# Fitting a nanobody to the helical face of an anti-sigma factor antagonist

This site posed a mixed chemical problem. Its helices exposed greasy leucine, isoleucine, phenylalanine and valine side chains among serines, arginine and lysines, so a binder had to cover hydrocarbon without leaving polar groups stranded.

The target was an anti-sigma factor antagonist from a Paracoccaceae bacterium: MDINATKEGNILISKPLGRLDGTNSRDFEENLKSQLNDDIQNLIIDLEDLVYISSAGLRAILLLAKTLNSKGQKLVLCSLSDQIMEVFEISGFNKVISIHSDRASAISSMG

The starting nanobody was: QVQLVESGGGLVQPGGSLRLSCVDSRSFSGFSIMNWYRQAPGKERELVAALIGRGITDYADSVKGRFTISRDNAKNTVYLQMRDLKPEDTAVYYCNLVDILGTGDSPWGQGTQVTVSS

Folding the sequences together gives this model.
């Protein structure tokens, strides 16, 4: 999986492509954590191009959210397909992680 | 002081079964990840199983089909049912509870030893 991340001010924006599963979720989590610091405090994960998420992928996103929350930082998601949204709804975590319709809304939620 | 207390380990022959328990003095929330890790001598601690929120589970490939994670909310207890145990399952097993809504650290217990030998 290609893990492209870009920076906009103090926001790291990650747009994973394809699948987030047991083969890549640890690398995804560790890569993003390594890019967060005192200057880059917030994370947007743009799921527009994600077609599949497994239990391992879900766990990775949730552990990232915990890491940021423990430091007073924010993780939000955006651009979820109906299929991906269903995974969050079944687990119940759509109620505790902010989910936005698009990247622009996600960025505005941090300002 | 909040403590996680693991129990249920022991010595068992290959092919045997054990059920590990993890008791947490805190009440479980629906927004927690309940993890079992293991650490064999000279190796890094590795994730074995996770229970994610209201029923999504995740297992390491090496234990799929043999181990089952579950919980009993009335007893504040998380279980790891281990079947068809193999010598490579020998390790200290640790539980870890991550509260996604909380801001505090998620402490480790002392662990419980599982030894599988013929």
């Amino acid at each position: 999986m290609d893990i492209n991340a870009t920076k906009e001010g103090n926001i790291l924006i990650s747009k994973p492509l394809g699948r987030l599963d047991g083969t890549n979720s640890r690398d995804f989590e560790e890569n993003l954590k390594s890019q967060l610091n005192d200057d880059i405090q917030n994370l947007i994960i743009d799921l527009e191009d994600l077609v599949y998420i497994s239990s391992a992928g879900l766990r990775a996103i949730l552990l990232l959210a915990k890491t940021l929350n423990s430091k007073g930082q924010k993780l939000v998601l955006c651009s979820l397909s109906d299929q991906i949204m269903e995974v969050f709804e079944i687990s119940g975590f759509n109620k505790v992680i902010s989910i936005h319709s698009d990247r622009a809304s996600a960025i505005s939620s941090m300002g | 002081q909040v403590q996680l207390v693991e129990s249920g380990g022991g010595l068992v022959q290959p092919g045997g079964s054990l059920r590990l328990s993890c008791v947490d003095s805190r009440s479980f929330s629906g927004f927690s990840i309940m993890n079992w890790y293991r650490q064999a001598p000279g190796k890094e601690r590795e994730l074995v199983a996770a229970l994610i929120g209201r029923g999504i589970t995740d297992y390491a490939d090496s234990v799929k089909g043999r181990f089952t994670i579950s919980r009993d909310n009335a007893k504040n207890t998380v279980y790891l049912q281990m079947r068809d145990l193999k010598p490579e399952d020998t390790a200290v097993y640790y539980c870890n509870l991550v509260d996604i809504l909380g801001t505090g650290d998620s402490p480790w217990g002392q662990g419980t030893q599982v030894t599988v030998s013929s």

Numbering is sequential along each chain, with no antibody scheme applied. All structures and effects on binding came from a prediction model, so treat them as plausible estimates, not measurements.

At the start, the nanobody's CDR1 lay against the target's Phe93, Val96 and Leu62, CDR2 ran from Ser55 to Ser91, and CDR3 reached Lys66 and Asn69. Each round changed the parent sequence, meaning the best nanobody so far.

## Round 1: I33M, I56N

Ile33 in CDR1 rested on the target's Arg59, Leu62 and Leu63, while Ile56 in CDR2 covered its Ser55, Leu58, Ile90 and Ser91. I33M and I56N made the nanobody bind worse in the prediction, and were dropped.

Met33 kept the same partners. Asn56 traded its packing for a hydrogen bond to the target's Ser91, and the binder's Asp58 lost hold of Ser55. An amide was probably a poor cover for this greasy patch.

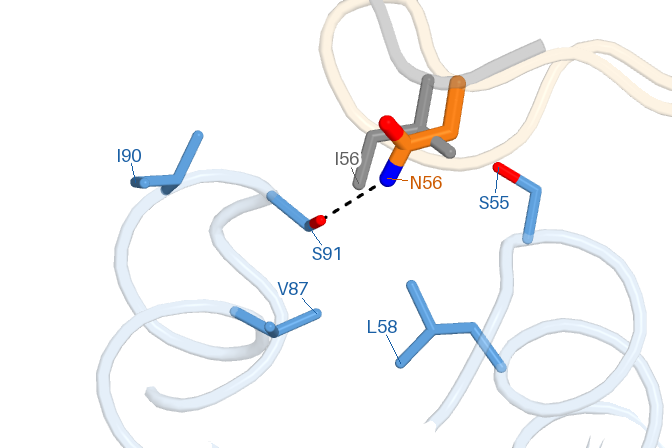
I56N beside the target's Ser55, Leu58, Ile90 and Ser91, with the old side chain gray, the new one orange and target residues blue. These views use one predicted model apiece and draw its polar contacts as dashes; some don't hold up in repeat predictions, and the text doesn't count them.

## Round 2: I52L, G104K, S106F

Ile52 in CDR2 touched the target's Ser55, Leu58, Arg59 and Phe93. In CDR3, Gly104's backbone hydrogen-bonded to the target's Lys66, and Ser106 had no steady partner. The model gave essentially unaltered binding for I52L, G104K and S106F, so the parent sequence stayed.

Leu52 lost the target's Phe93, Lys104 kept the backbone bond, and Phe106 found no lasting contact. The binder's Leu101 gained a backbone bond to Asn69, so small gains and losses may have cancelled.

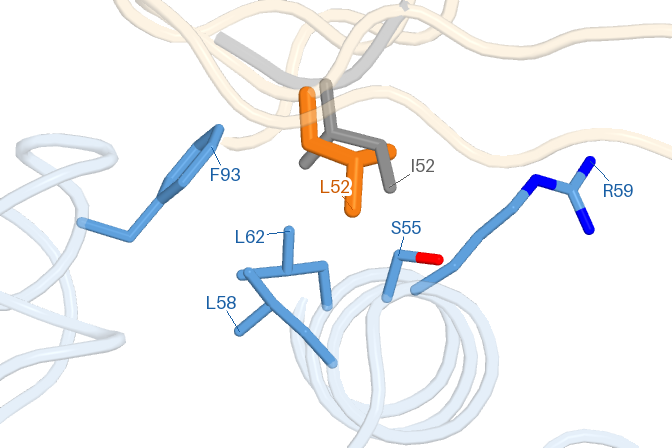
I52L with the target's Ser55, Leu58, Arg59 and Phe93.

## Round 3: A50K, G104F

A50K replaced a CDR2 alanine that grazed the target's Arg59, and G104F replaced the glycine bonded to its Lys66. The predicted call was sharply reduced binding, and both were discarded.

No reliable pose emerged. A long cation beside the target's arginine could have brought crowding and repulsion, although the phenylalanine may also have disturbed CDR3.

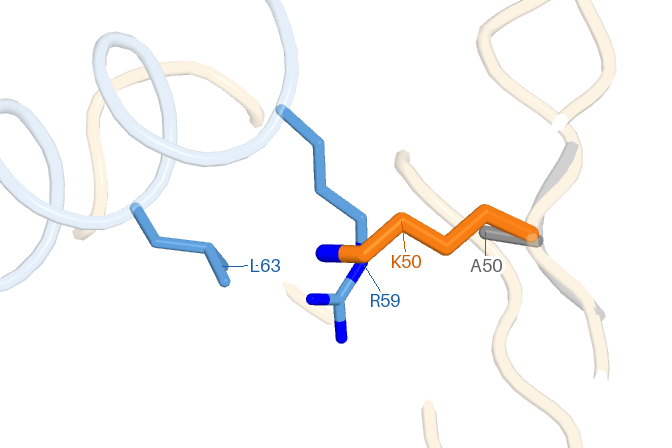
A50K laid onto the earlier design's pose, near the target's Arg59 and Leu63.

## Round 4: I56L, I100V

Ile56 covered the target's Leu58 and Ile90 patch, and Ile100 in CDR3 touched its Leu62 and Phe93. I56L and I100V made for a better predicted binder, which became the parent sequence.

Leu56 kept all the old partners. Val100 held only the target's Phe93, and the binder's Ile52 lost Leu58. Leucine's different branching may have fitted more comfortably, but the contacts did not explain the gain.

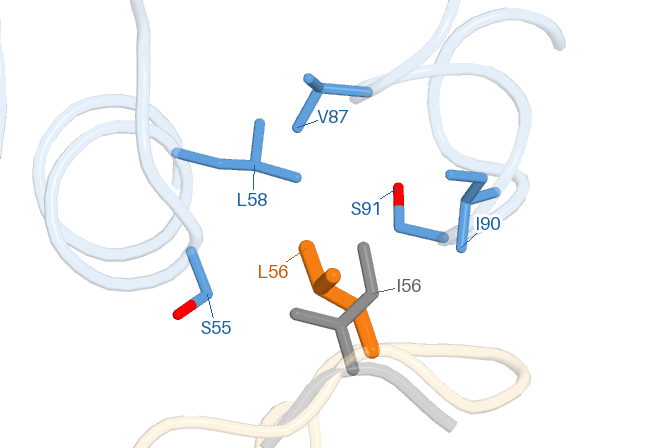
I56L against the target's Ser55, Leu58, Ile90 and Ser91.

## Round 5: R54K, D58Y, D105E

In CDR2, Arg54 shared a backbone hydrogen bond with the target's Ser91 and sat near its like-charged Lys95, while Asp58 bonded to Ser55 and touched Ala56. Asp105 in CDR3 had no regular partner. R54K, D58Y and D105E likely won on binding in the model, and all were carried forward.

Lys54 kept both the bond and the awkward charge, and Glu105 remained unengaged. Tyr58 gave up the target's Ser55 but packed on Ala56, while the binder's Ile52 lost Phe93. A ring may have been cheaper to strip of water than a carboxylate, though no change was tested alone.

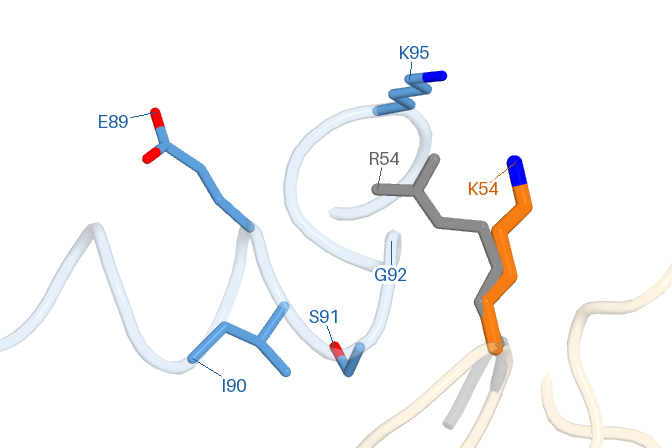
R54K near the target's Ser91, Gly92 and Lys95.

## Round 6: F31Y, T57E, Y58M

Phe31 in CDR1 lay on the target's Phe93 and Val96, Thr57's backbone bonded to its Ser55, and Tyr58 rested on its Ala56. F31Y, T57E and Y58M were predicted to make the nanobody bind far worse, and none was kept.

Glu57 retained the bond and Met58 touched the target's Ala56 and Arg59, but Tyr31 had no steady contact. The binder's Lys54 lost Ser91, and its Leu56 lost Leu58 and Ile90. Perhaps the added hydroxyl displaced the ring and unsettled CDR2.

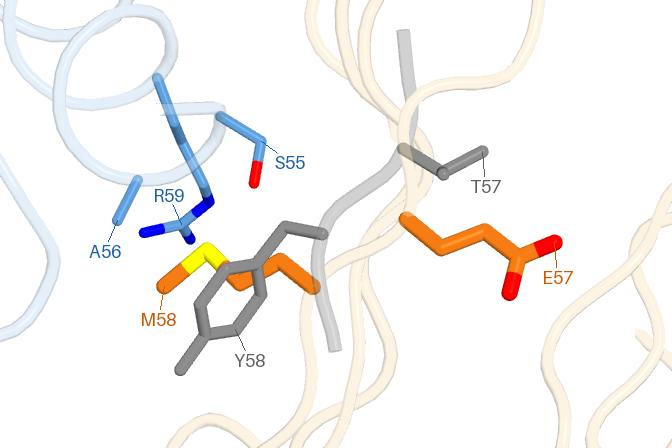
Y58M and T57E with the target's Ser55, Ala56 and Arg59.

## Round 7: F31Y, G53F

F31Y again altered the ring on the target's Phe93 and Val96, now alongside G53F at a CDR2 glycine that brushed its Ser91 and Phe93. The model returned badly impaired binding, leaving the parent sequence in place.

Tyr31 disengaged again, while Phe53 spread over the target's Leu62, Ser91, Gly92, Phe93 and Val96. The binder lost Lys54's backbone bond, Leu56's contact with Ile90 and Val100's with Phe93. The new ring seemed to gain its contacts at its neighbours' expense.

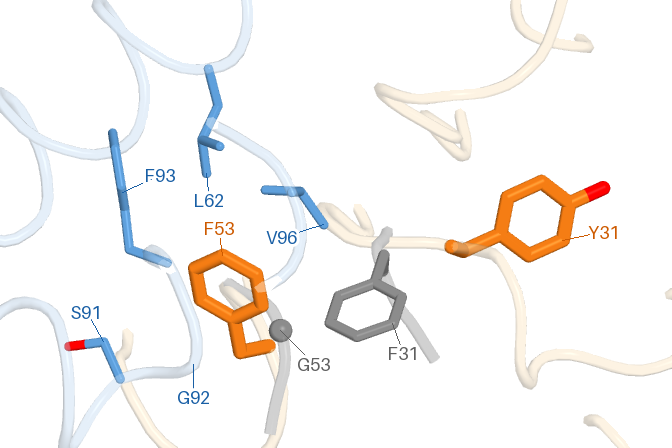
G53F and F31Y around the target's Leu62, Phe93 and Val96.

## Round 8: F31S, K54R

F31S removed the ring from the target's Phe93 and Val96, and K54R restored arginine at the position bonded to its Ser91. The predicted call was little effect on binding, and neither was adopted here.

Ser31 touched only the target's Val96, but the binder's Ile52 regained Phe93, possibly making up for the ring. Arg54 kept the backbone bond.

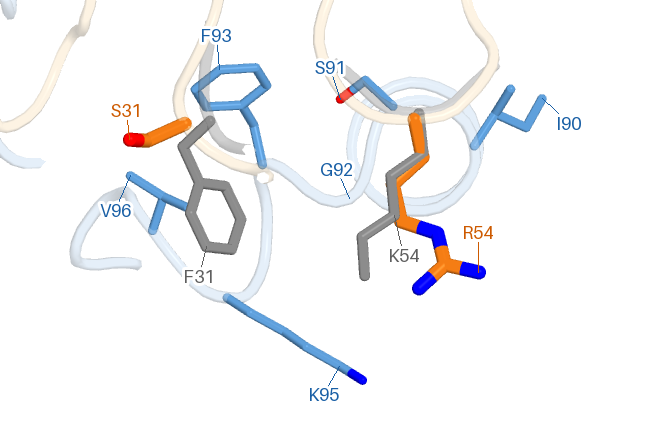
K54R and F31S near the target's Ser91, Phe93, Lys95 and Val96.

## Round 9: V98A, D99N, L101I

In CDR3, Val98 packed on the target's Leu63 and Lys66, Asp99's backbone bonded to that lysine, and Leu101 covered its Val96. V98A, D99N and L101I made for a much worse predicted binder and were rejected.

The model could not place this variant confidently. Trimming valine may have removed support for the loop, but the lost charge and altered branching were also suspects.

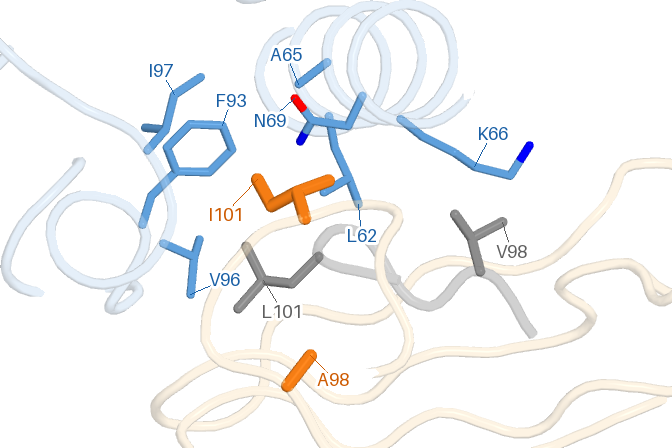
L101I and V98A with the target's Leu62, Lys66, Asn69 and Val96.

## Round 10: F31S, T103G

Phe31 still covered the target's Phe93 and Val96, and Thr103 in CDR3 skimmed its Lys66, Asn69 and Ser70. With F31S and T103G, the variant likely beat the parent sequence on predicted binding, and replaced it.

Ser31 kept the target's Val96, and the binder's Ile52 moved off Arg59 and onto Phe93. Gly103 remained peripheral, but the binder's Glu105 now formed a salt bridge with Lys66, while Asp99's backbone bond disappeared. Glycine may have let the loop bend to pair those charges. Since round 8 also carried K54R, it could not settle the credit.

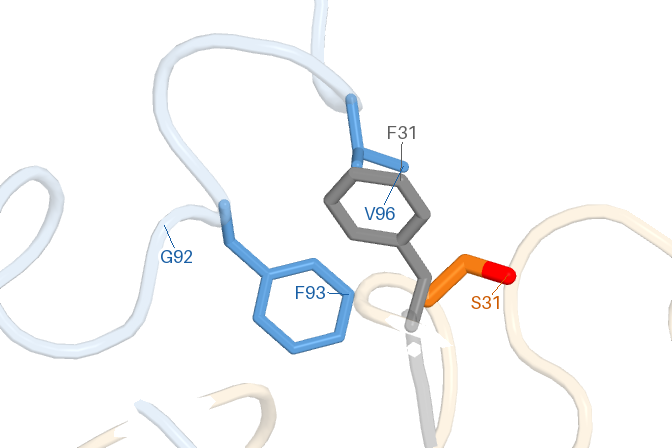
F31S beside the target's Gly92, Phe93 and Val96.

## Round 11: S32G, L56N, V98A

Ser32 in CDR1 grazed the target's Phe93, Leu56 covered its Leu58 and Ile90, and Val98 touched its Leu63 and Lys66. S32G, L56N and V98A made the nanobody bind far worse in the model, and were set aside.

No trustworthy pose was found. Weakening greasy contacts in both CDR2 and CDR3 was a plausible cause, echoing rounds 1 and 9.

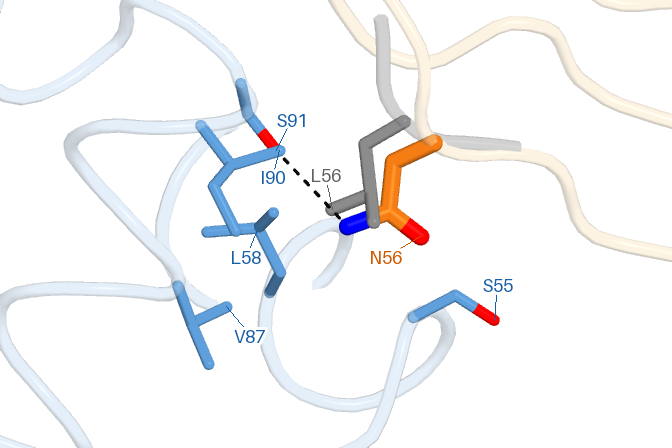
L56N at the target's Ser55, Leu58, Ile90 and Ser91.

## Round 12: L56I, V98D

L56I restored isoleucine over the target's Leu58 and Ile90, and V98D put an acid where valine met its Leu63 and Lys66. Modelled binding was severely impaired, so the parent sequence stood.

Both positions kept their partners, and Asp98 even added a salt bridge to the target's Lys66. Burying a carboxylate against Leu63 may have cost more than that repaid. The reversion also undid part of round 4.

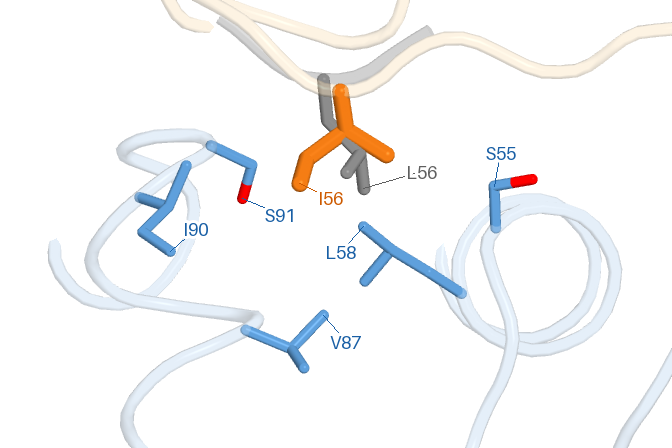
L56I with the target's Ser55, Leu58, Ile90 and Ser91.

## Round 13: S31A, G53F

S31A altered the serine on the target's Val96, and G53F filled the space beside its Ser91 and Phe93. The predicted call was greatly reduced binding, and the pair was dropped.

Ala31 only grazed the target's Val96, while Phe53 again packed broadly. The binder's Lys54, Leu56 and Val100 lost the same contacts as in round 7. Seeing this without Tyr31 strengthened the case that position 53 lacked room for a ring.

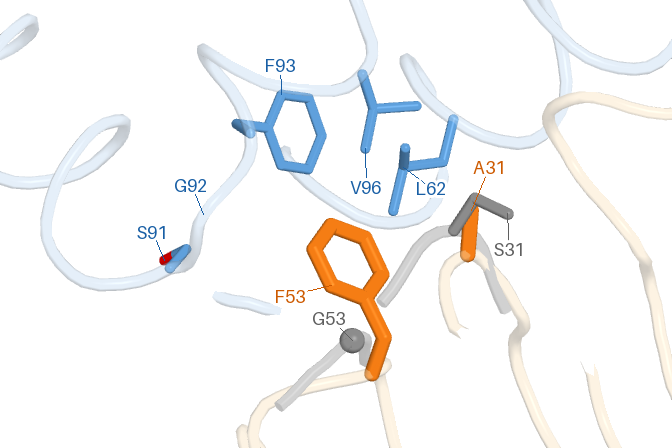
G53F and S31A near the target's Leu62, Gly92, Phe93 and Val96.

## Round 14: G30S, T57V

Gly30 in CDR1 lightly touched the target's Phe93 and Val96, and Thr57 bonded through its backbone to the target's Ser55. G30S and T57V made for a worse predicted binder and were not retained.

Ser30 brushed only the target's Phe93, and Val57 kept the bond. The contacts offered little explanation, so loop shape may have mattered.

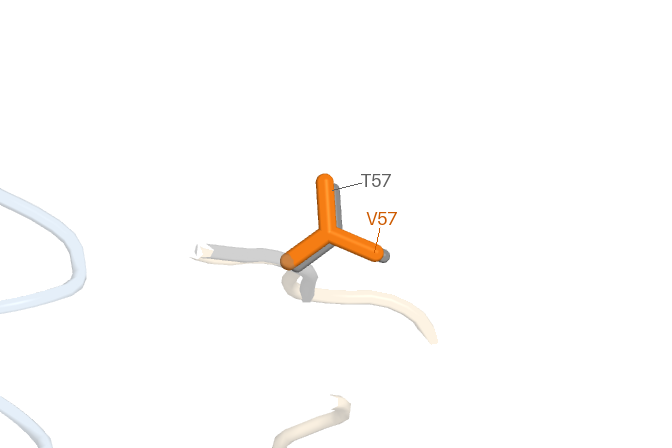
T57V, with no target residue close enough to be drawn.

## Round 15: G103S, G104E

Both CDR3 glycines skimmed the target's Lys66, and Gly103 also approached its Asn69 and Ser70. G103S and G104E likely lost to the parent sequence on computed binding, and were discarded.

The binder's Asp99, Gly102 and Glu104 gained backbone bonds to Lys66, and its Leu101 gained one to Asn69, but Glu105's salt bridge vanished. The loop apparently settled into a less favorable arrangement despite the extra bonds.

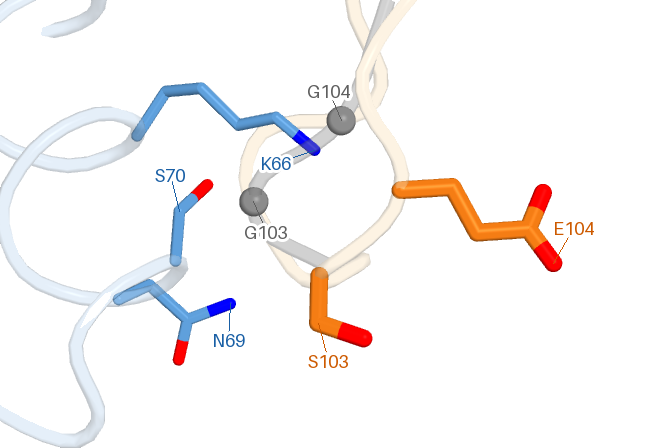
G103S and G104E beside the target's Lys66, Asn69 and Ser70.

## Round 16: K54N, T57Y, L101T

Lys54 bonded to the target's Ser91 and now also packed on its Gly92, Thr57 bonded to its Ser55, and Leu101 covered its Val96. K54N, T57Y and L101T were predicted to make the nanobody bind much worse, so none was kept.

Both backbone bonds survived, but Asn54 lost the target's Gly92. Thr101 barely reached Val96, and the binder's Ser31 lost it too. Uncovering that valine may have outweighed any relief from removing a charge near the target's Lys95.

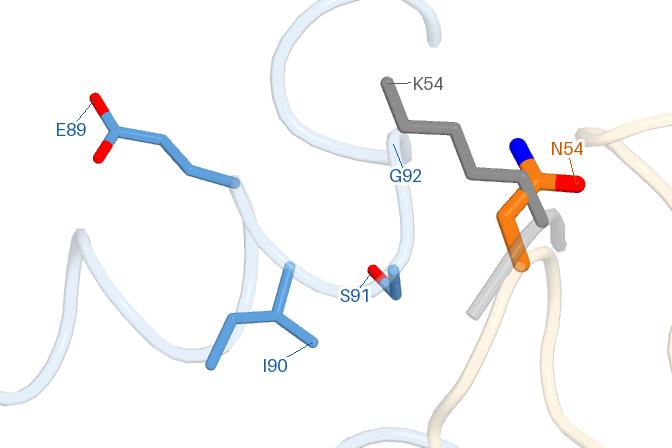
K54N near the target's Ile90, Ser91 and Gly92.

## Round 17: G30S, G103S

G30S and G103S replaced the glycines bordering the target's Phe93 and Lys66, respectively. The model showed impaired binding, and the parent sequence remained.

Ser30 again lost its light touch on the target's Val96. As in round 15, CDR3 gained backbone bonds but lost the Glu105 salt bridge. That repetition suggested Gly103 helped position the acid, though Ser30 may have contributed to the decline.

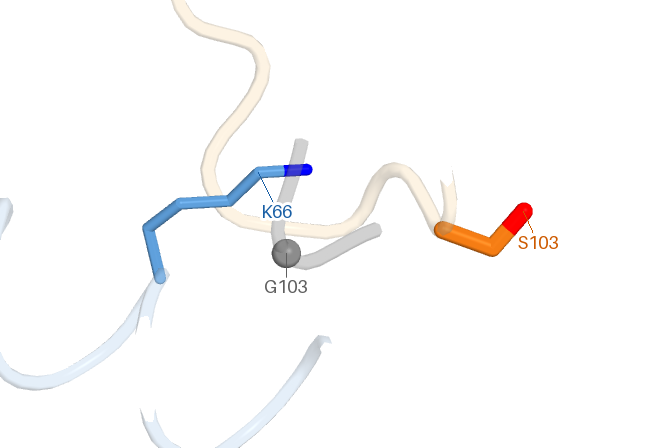
G103S near the target's Lys66, with the old binder laid onto the new pose.

## What this target wants from a binder

The best design came from round 10: QVQLVESGGGLVQPGGSLRLSCVDSRSFSGSSIMNWYRQAPGKERELVAALIGKGLTYYADSVKGRFTISRDNAKNTVYLQMRDLKPEDTAVYYCNLVDVLGGGESPWGQGTQVTVSS

It carried F31S, R54K, I56L, D58Y, I100V, T103G and D105E, had a confidently modelled interface, and was predicted to bind far better than the start.

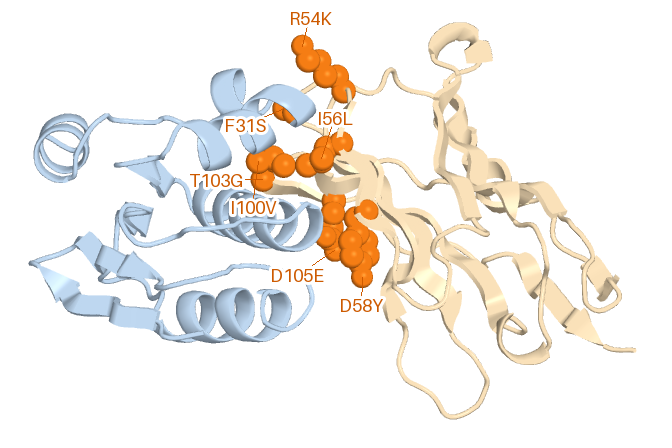
The final complex, with the target pale blue, the binder pale orange and side chains that differ from the start as orange spheres.

The predictions favored aliphatic side chains on the target's greasy patches: Leu56 on Leu58 and Ile90, Ile52 and Val100 on Phe93, Val98 on Leu63, and Leu101 on Val96. The binder's Ile33 and Leu47 flanked the target's Arg59, which took hydrogen bonds from its Asn35 and Tyr37, though those last three positions were never varied.

Around that core, the model preferred a small serine at binder position 31, tyrosine at 58, backbone bonds from 54 and 57 to the target's Ser91 and Ser55, and a flexible Gly103 with Glu105 reaching the target's Lys66.

The predictions argued against bulk at binder position 53, tyrosine at 31, lysine at 50, and smaller or polar replacements at 56, 98 and 101, although each was tested alongside other changes. Added contacts often failed to help when they came at the expense of existing ones.